Designing a minibinder against 2-oxoisovalerate dehydrogenase subunit beta

The target is bacterial 2-oxoisovalerate dehydrogenase subunit beta.

Target sequence: MKRAGRDLTVITWSREVHFALEAAQTLEAEGIDVEVLDLRTLVPLDWDAIVKSVSKTHNVIIVSEEVKRGSYAGELSAQIAEELFDELDAPVERVCGLNICSPFSPVLEDKNFPHPEDIVRAVKRVLNK

Starting binder sequence: MSERQRALFRYAYRRLRAAYEAAGADAFSLRFMSRFREVFRREYARGEIRSLADADRLADRFIAELRARLR

Computed backbone of the complex, before any changes:
Amino acid sequence: MKRAGRDLTVITWSREVHFALEAAQTLEAEGIDVEVLDLRTLVPLDWDAIVKSVSKTHNVIIVSEEVKRGSYAGELSAQIAEELFDELDAPVERVCGLNICSPFSPVLEDKNFPHPEDIVRAVKRVLNK
Amino acid sequence: MSERQRALFRYAYRRLRAAYEAAGADAFSLRFMSRFREVFRREYARGEIRSLADADRLADRFIAELRARLR
């Protein structure tokens, strides 16, 4: 766990960890207390850490550089939704890379991978802020 | 959810989940269960779910719907 929080858990890994920490700092100024859980490795998965965090915060976002389709974030999202359904106040949200078939779009270039502002928006969506 | 609200939700959900599994459903239906959660939250906010008996009535409604859909 990279940052303790009470309102929502961001589950992430790799370079998105530091973006999640930036987003958490921004949201703290708005009174939203975000937990950042760095999985470090996806195999083996630290399921006990996920259960402990989700049972405290009851809201989950998964942040990944991967595109949504066919991603590990999708499999993890499904596992959390099924196994921890009665702990969750809202559906599991994913913030992922874009499925891009065209290499160029001015609107989409800044969205190739999640940035702190994408994480902030997702947290507010899940918490209805 | 408050602690009280979550306890009632868990109770009702466990009943619904048991019926889902007993009906031989092959896969968890996130859509069906998400709708159950939304209805629970709405009725709780309206004061319509205040006891285990109230939670039972909501679970019964969804179990009946589940059984009708699986026919």

All structures and binding outcomes described here are computed predictions, not measurements.

The first trial makes the substitution F9Y in the binder's first helix. The modeled complex suggests that it loosens binding relative to the parent, meaning the best design so far. Binder Phe9 rests against target Phe85 and Asp86, whereas the tyrosine variant cannot be placed reliably on the target. The added hydroxyl may be costly to bury there.

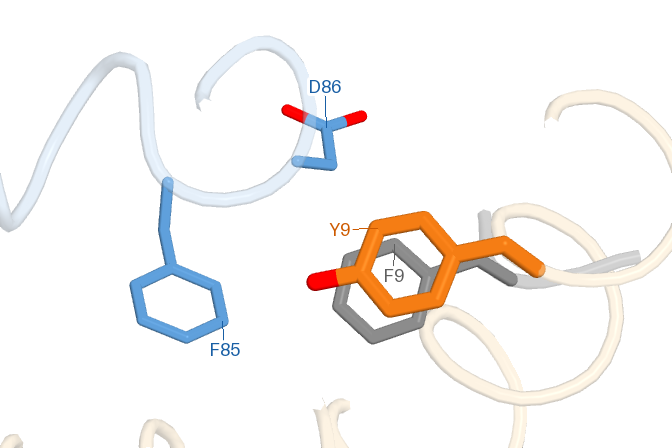
F9Y, with the old side chain in gray, the new one in orange, and target Phe85 and Asp86 in blue. Dashes in these pictures mark polar contacts in a single prediction; the text follows the consensus of the predictions, so the two can differ.

What R37I does in the second helix, according to the prediction, is reduce binding. The parent's Arg37 lies against target Phe85, and with isoleucine the binding arrangement becomes uncertain. A short, branched side chain probably cannot reproduce arginine's reach or its flat guanidinium tip.

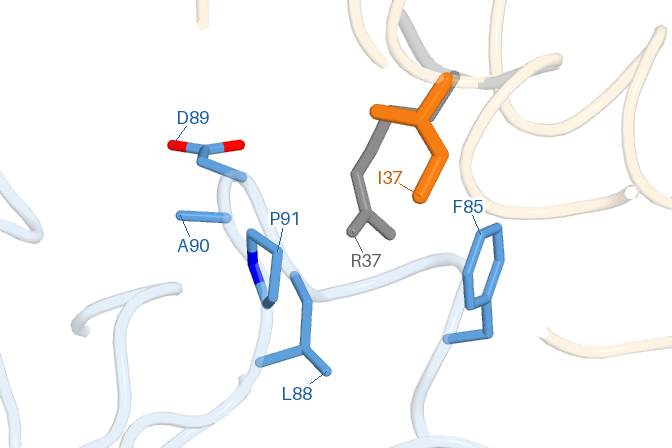
R37I overlaid on the parent's pose, with target Phe85, Leu88, Asp89, Ala90 and Pro91.

For binding to the target, combining F9Y, R17A and L30P is predicted to be harmful. In the parent, Arg17 forms a salt bridge with target Glu82, and Leu30 meets target Ala81 and Phe85. The variant has no dependable placement. Proline may distort the second helix, but its effect cannot be separated from those of the other substitutions.

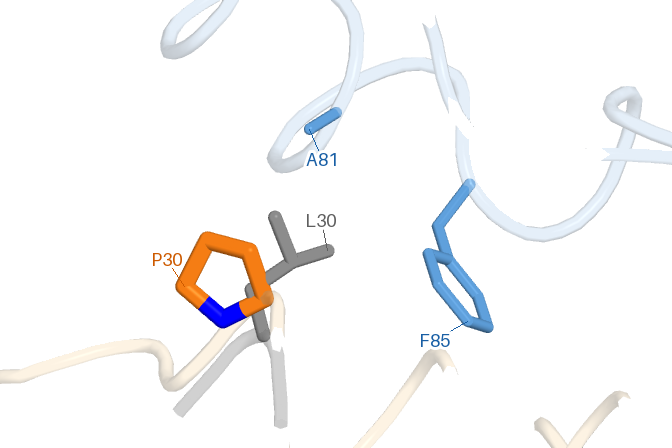
L30P beside target Ala81 and Phe85.

The predicted change in binding for M33F, in the second helix, is an increase. Binder Phe33 packs against target Phe85, as the methionine did. Since the partner is unchanged, the gain plausibly comes from fit: a rigid aromatic ring can cover another ring while giving up less freedom than a flexible chain. This variant becomes the parent.

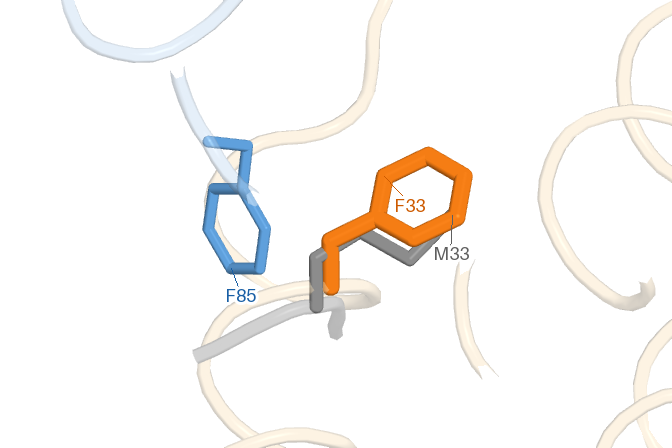
M33F beside target Phe85.

For binding, R17W in the first helix is expected to be detrimental. Binder Arg17 pairs with the charge of target Glu82 and hydrogen bonds to its backbone, while tryptophan finds no lasting partner. A salt bridge from binder Arg10 to target Asp86 also disappears. A large ring seems a poor replacement for a cation beside this acidic residue.

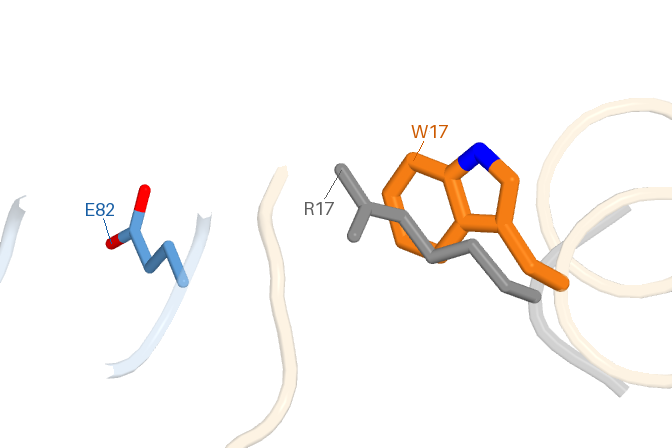
R17W beside target Glu82.

The modeled complex suggests that M1F, at the binder's amino terminus, greatly loosens binding. The parent's Met1 leans on target Asp89 and forms a backbone hydrogen bond with it. With phenylalanine, no clear binding mode emerges, perhaps because the ring obstructs the close approach that this bond requires.

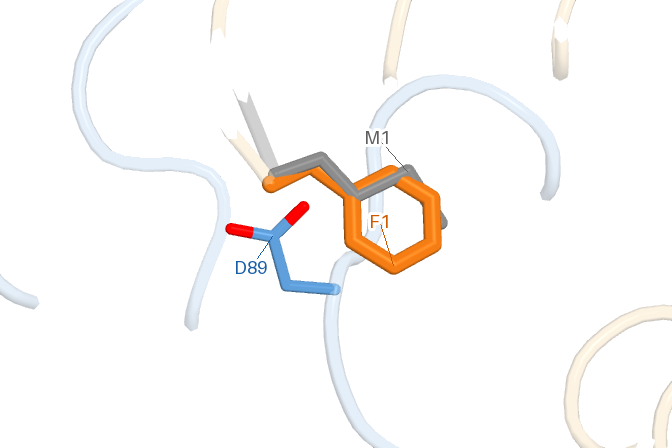
M1F beside target Asp89.

What F28R is predicted to do, in the loop between the binder's first two helices, is reduce binding. Binder Phe28 touches both Glu82 and Phe85 of the target. Arginine stays against Glu82 and adds a hydrogen bond to its backbone, but leaves Phe85. The new polar contact apparently does not repay the lost aromatic one.

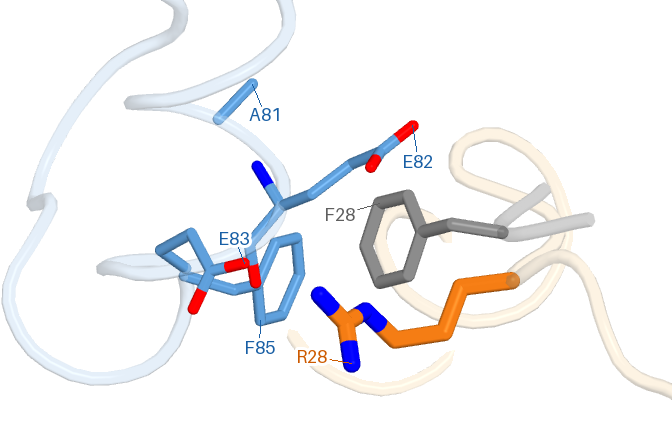
F28R with target Ala81, Glu82, Glu83 and Phe85.

For binding to the target, M1W is computed to be very harmful. Where the parent's Met1 sits against target Asp89, the tryptophan variant gives no trustworthy arrangement. Together with M1F, this suggests that the terminus accommodates bulky aromatic groups poorly.

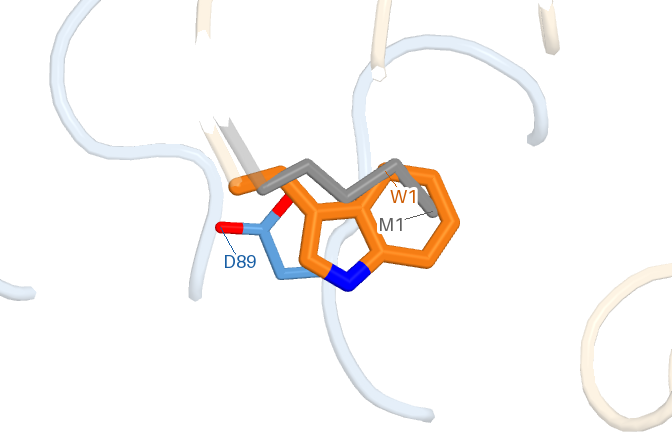
M1W beside target Asp89.

The predicted change in binding for R10D, in the first helix, is a large decrease. Binder Arg10 forms salt bridges with target Asp86 and Glu87, and the variant cannot be positioned with confidence. Aspartate would bring a negative charge toward these carboxylates, so repulsion is a likely cause.

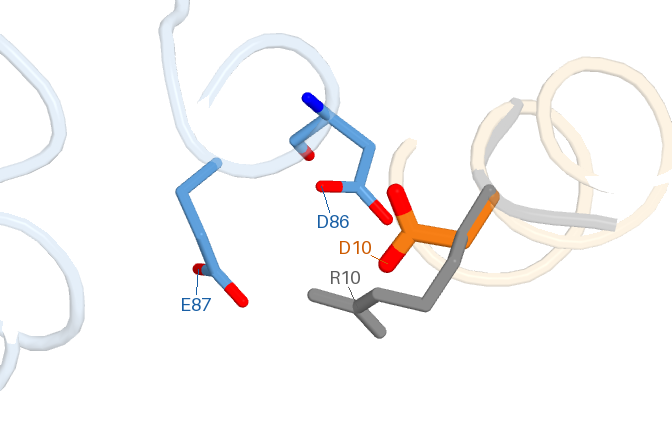
R10D overlaid on the parent's pose, with target Asp86 and Glu87.

For binding, R6L, one helical turn earlier, is expected to be strongly detrimental. Binder Arg6 lies against target His58 and forms a salt bridge with target Asp89. The leucine variant lacks a well-defined placement, possibly because leucine offers nonpolar surface but no charge to match the aspartate.

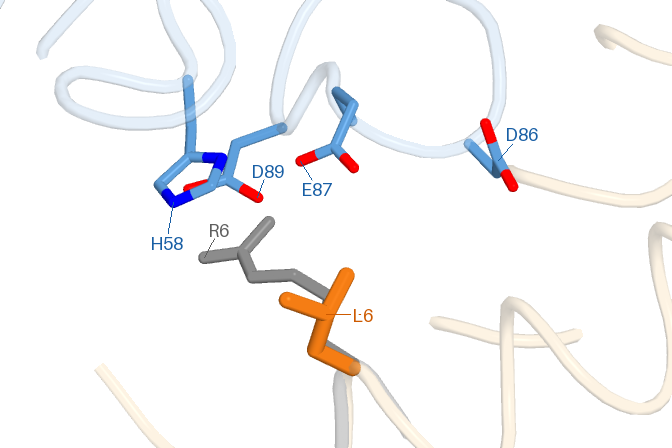
R6L overlaid on the parent's pose, with target His58, Asp86, Glu87 and Asp89.

The modeled complex suggests that R10W loosens binding sharply. The substitution removes the binder arginine that pairs with target Asp86 and Glu87, and leaves the docking uncertain. A bulky, mostly nonpolar indole is probably ill suited to this acidic patch.

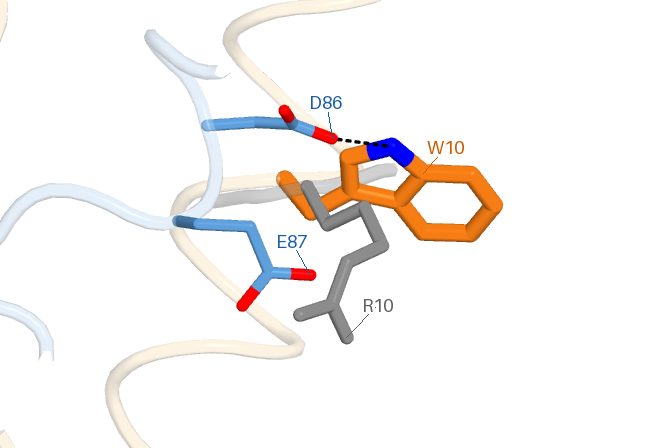
R10W beside target Asp86 and Glu87.

What M1A, R10T and R41Q do together is greatly boost predicted binding. Binder Ala1 keeps the backbone hydrogen bond to target Asp89 without methionine's packing. In the binder's second helix, Gln41 bonds to the Asp89 backbone as arginine did. Binder Thr10 gives up the salt bridges to target Asp86 and Glu87, but stays against Asp86 and hydrogen bonds to it.

Those salt bridges are therefore dispensable in this setting, which suggests that aspartate and tryptophan suffer at position 10 for the charge or bulk they introduce. Shorter side chains may cost less to hold in place, although no single substitution can be credited. All three are carried forward.

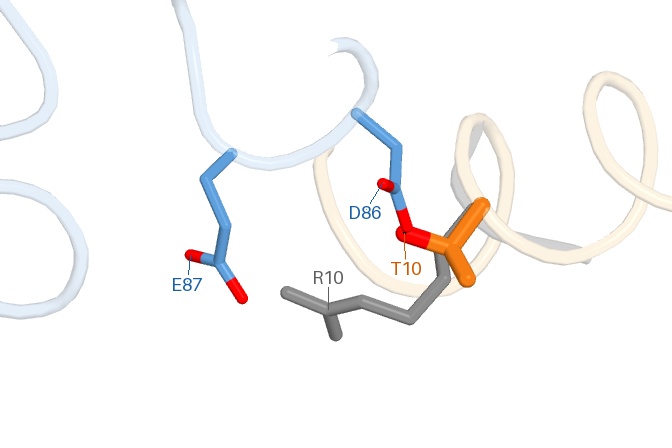
R10T beside target Asp86 and Glu87.

For binding to the target, S34N in the second helix is predicted to be beneficial. Binder Ser34 only grazes target Phe85, and asparagine brushes Phe85 and Pro91 just as lightly. Elsewhere, binder Arg37 gains packing against target Leu88 and a hydrogen bond to its backbone, while binder Leu30 loses contact with Phe85. The benefit may thus be indirect, arising from a small shift in how the helix sits. The parent now includes Asn34.

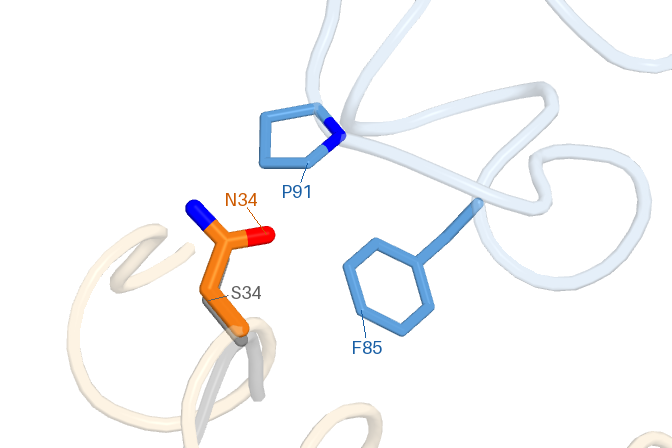
S34N beside target Phe85 and Pro91.

The computed change in binding for R14Y, L30E and R37D together is a large decrease. In the parent, Arg14 of the first helix skims target Asp86, and Leu30 rests on target Ala81. Binder Arg37 lies against target Phe85, Leu88 and Ala90 and hydrogen bonds to the Phe85 and Leu88 backbones. The variant has no reliable placement. Losing these bonds and adding carboxylates near an acidic surface could both contribute.

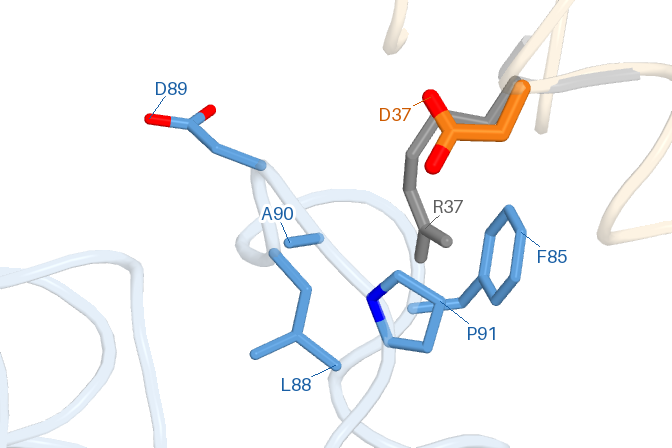
R37D overlaid on the parent's pose, with target Phe85, Leu88, Asp89, Ala90 and Pro91.

For binding, the combination of R17F, F28Y and L30E is expected to be detrimental. Binder Phe17 makes no stable contact to replace arginine's bonds with target Glu82. Binder Tyr28 retains Glu82 but loses target Phe85, and binder Glu30 scarcely reaches target Ala81, where leucine packed. Each substitution gives something up, so the loss cannot be assigned to one.

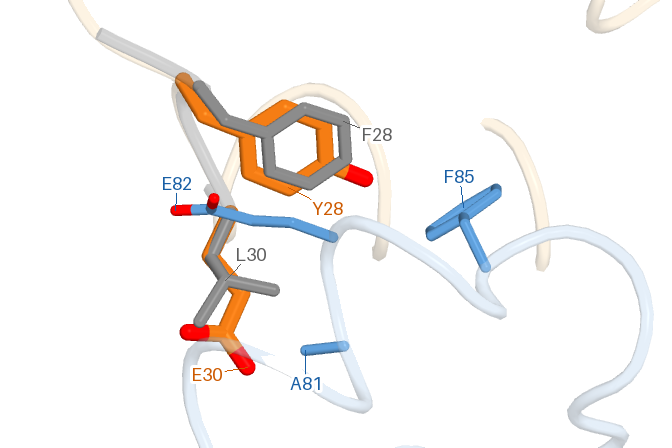
F28Y and L30E with target Ala81, Glu82 and Phe85.

The modeled complex suggests that R37K greatly loosens binding. Although the charge is conserved, the variant has no convincing position on the target. Binder Arg37 probably relies on its guanidinium group, which can donate hydrogen bonds to the backbones of target Phe85 and Leu88 across a span that lysine's amino group cannot easily match.

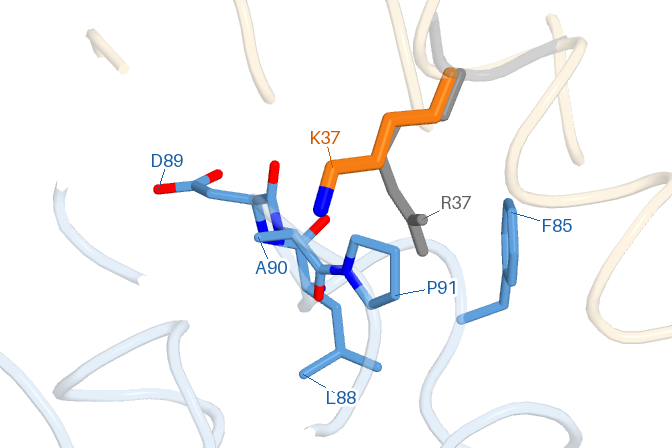
R37K overlaid on the parent's pose, with target Phe85, Leu88, Asp89, Ala90 and Pro91.

The predicted change in binding for R14K, R17L and F28Y together is a large decrease. Binder Lys14, like the arginine, makes only glancing contact with target Asp86. Binder Leu17 loses the hold on target Glu82, Tyr28 again loses target Phe85, and binder Thr10 no longer hydrogen bonds to Asp86. These losses plausibly add up, though their shares are unknown.

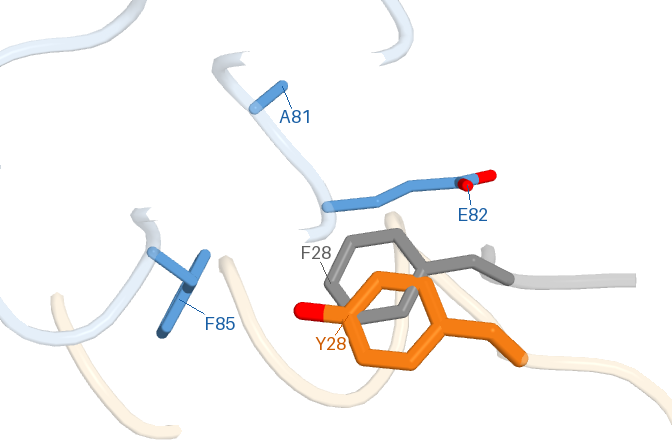
F28Y with target Ala81, Glu82 and Phe85.

The best design overall carries M1A, R10T, M33F, S34N and R41Q. It has a confidently modeled interface and is predicted to bind far better than the starting design.

Final binder sequence: ASERQRALFTYAYRRLRAAYEAAGADAFSLRFFNRFREVFQREYARGEIRSLADADRLADRFIAELRARLR

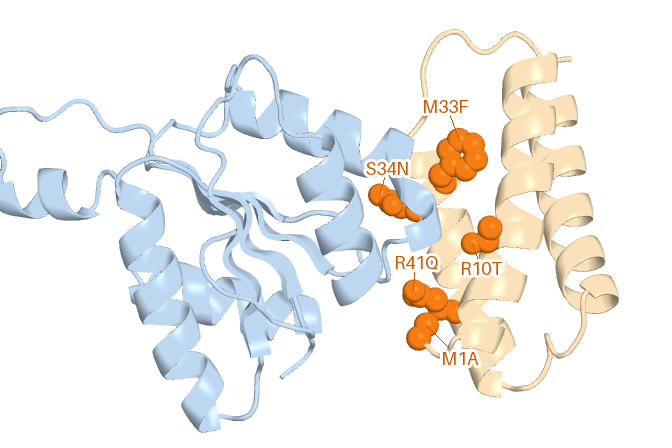
The final complex, with the target in pale blue, the binder in pale orange, and side chains that differ from the start as orange spheres.

The predictions favor a binder that surrounds target Phe85 with aromatic rings, supplied here by Phe9, Tyr13, Phe28 and Phe33, with binder Leu30 against target Ala81. Around this center, they favor arginine at binder position 6 for target His58 and Asp89, at 17 for target Glu82, and at 37 for the target backbone at Phe85 and Leu88. They also favor Asn34 in the binder and, as a set, a small Ala1 with neutral, hydrogen-bonding Thr10 and Gln41.

The predictions disfavor large aromatic side chains at binder positions 1, 10 and 17, tyrosine at 9, and substitutions at 28 that abandon target Phe85. Negative charge is disfavored at position 10, and possibly at 30 and 37, where it appears only alongside other substitutions. At position 37, even lysine is predicted to be a poor replacement for arginine.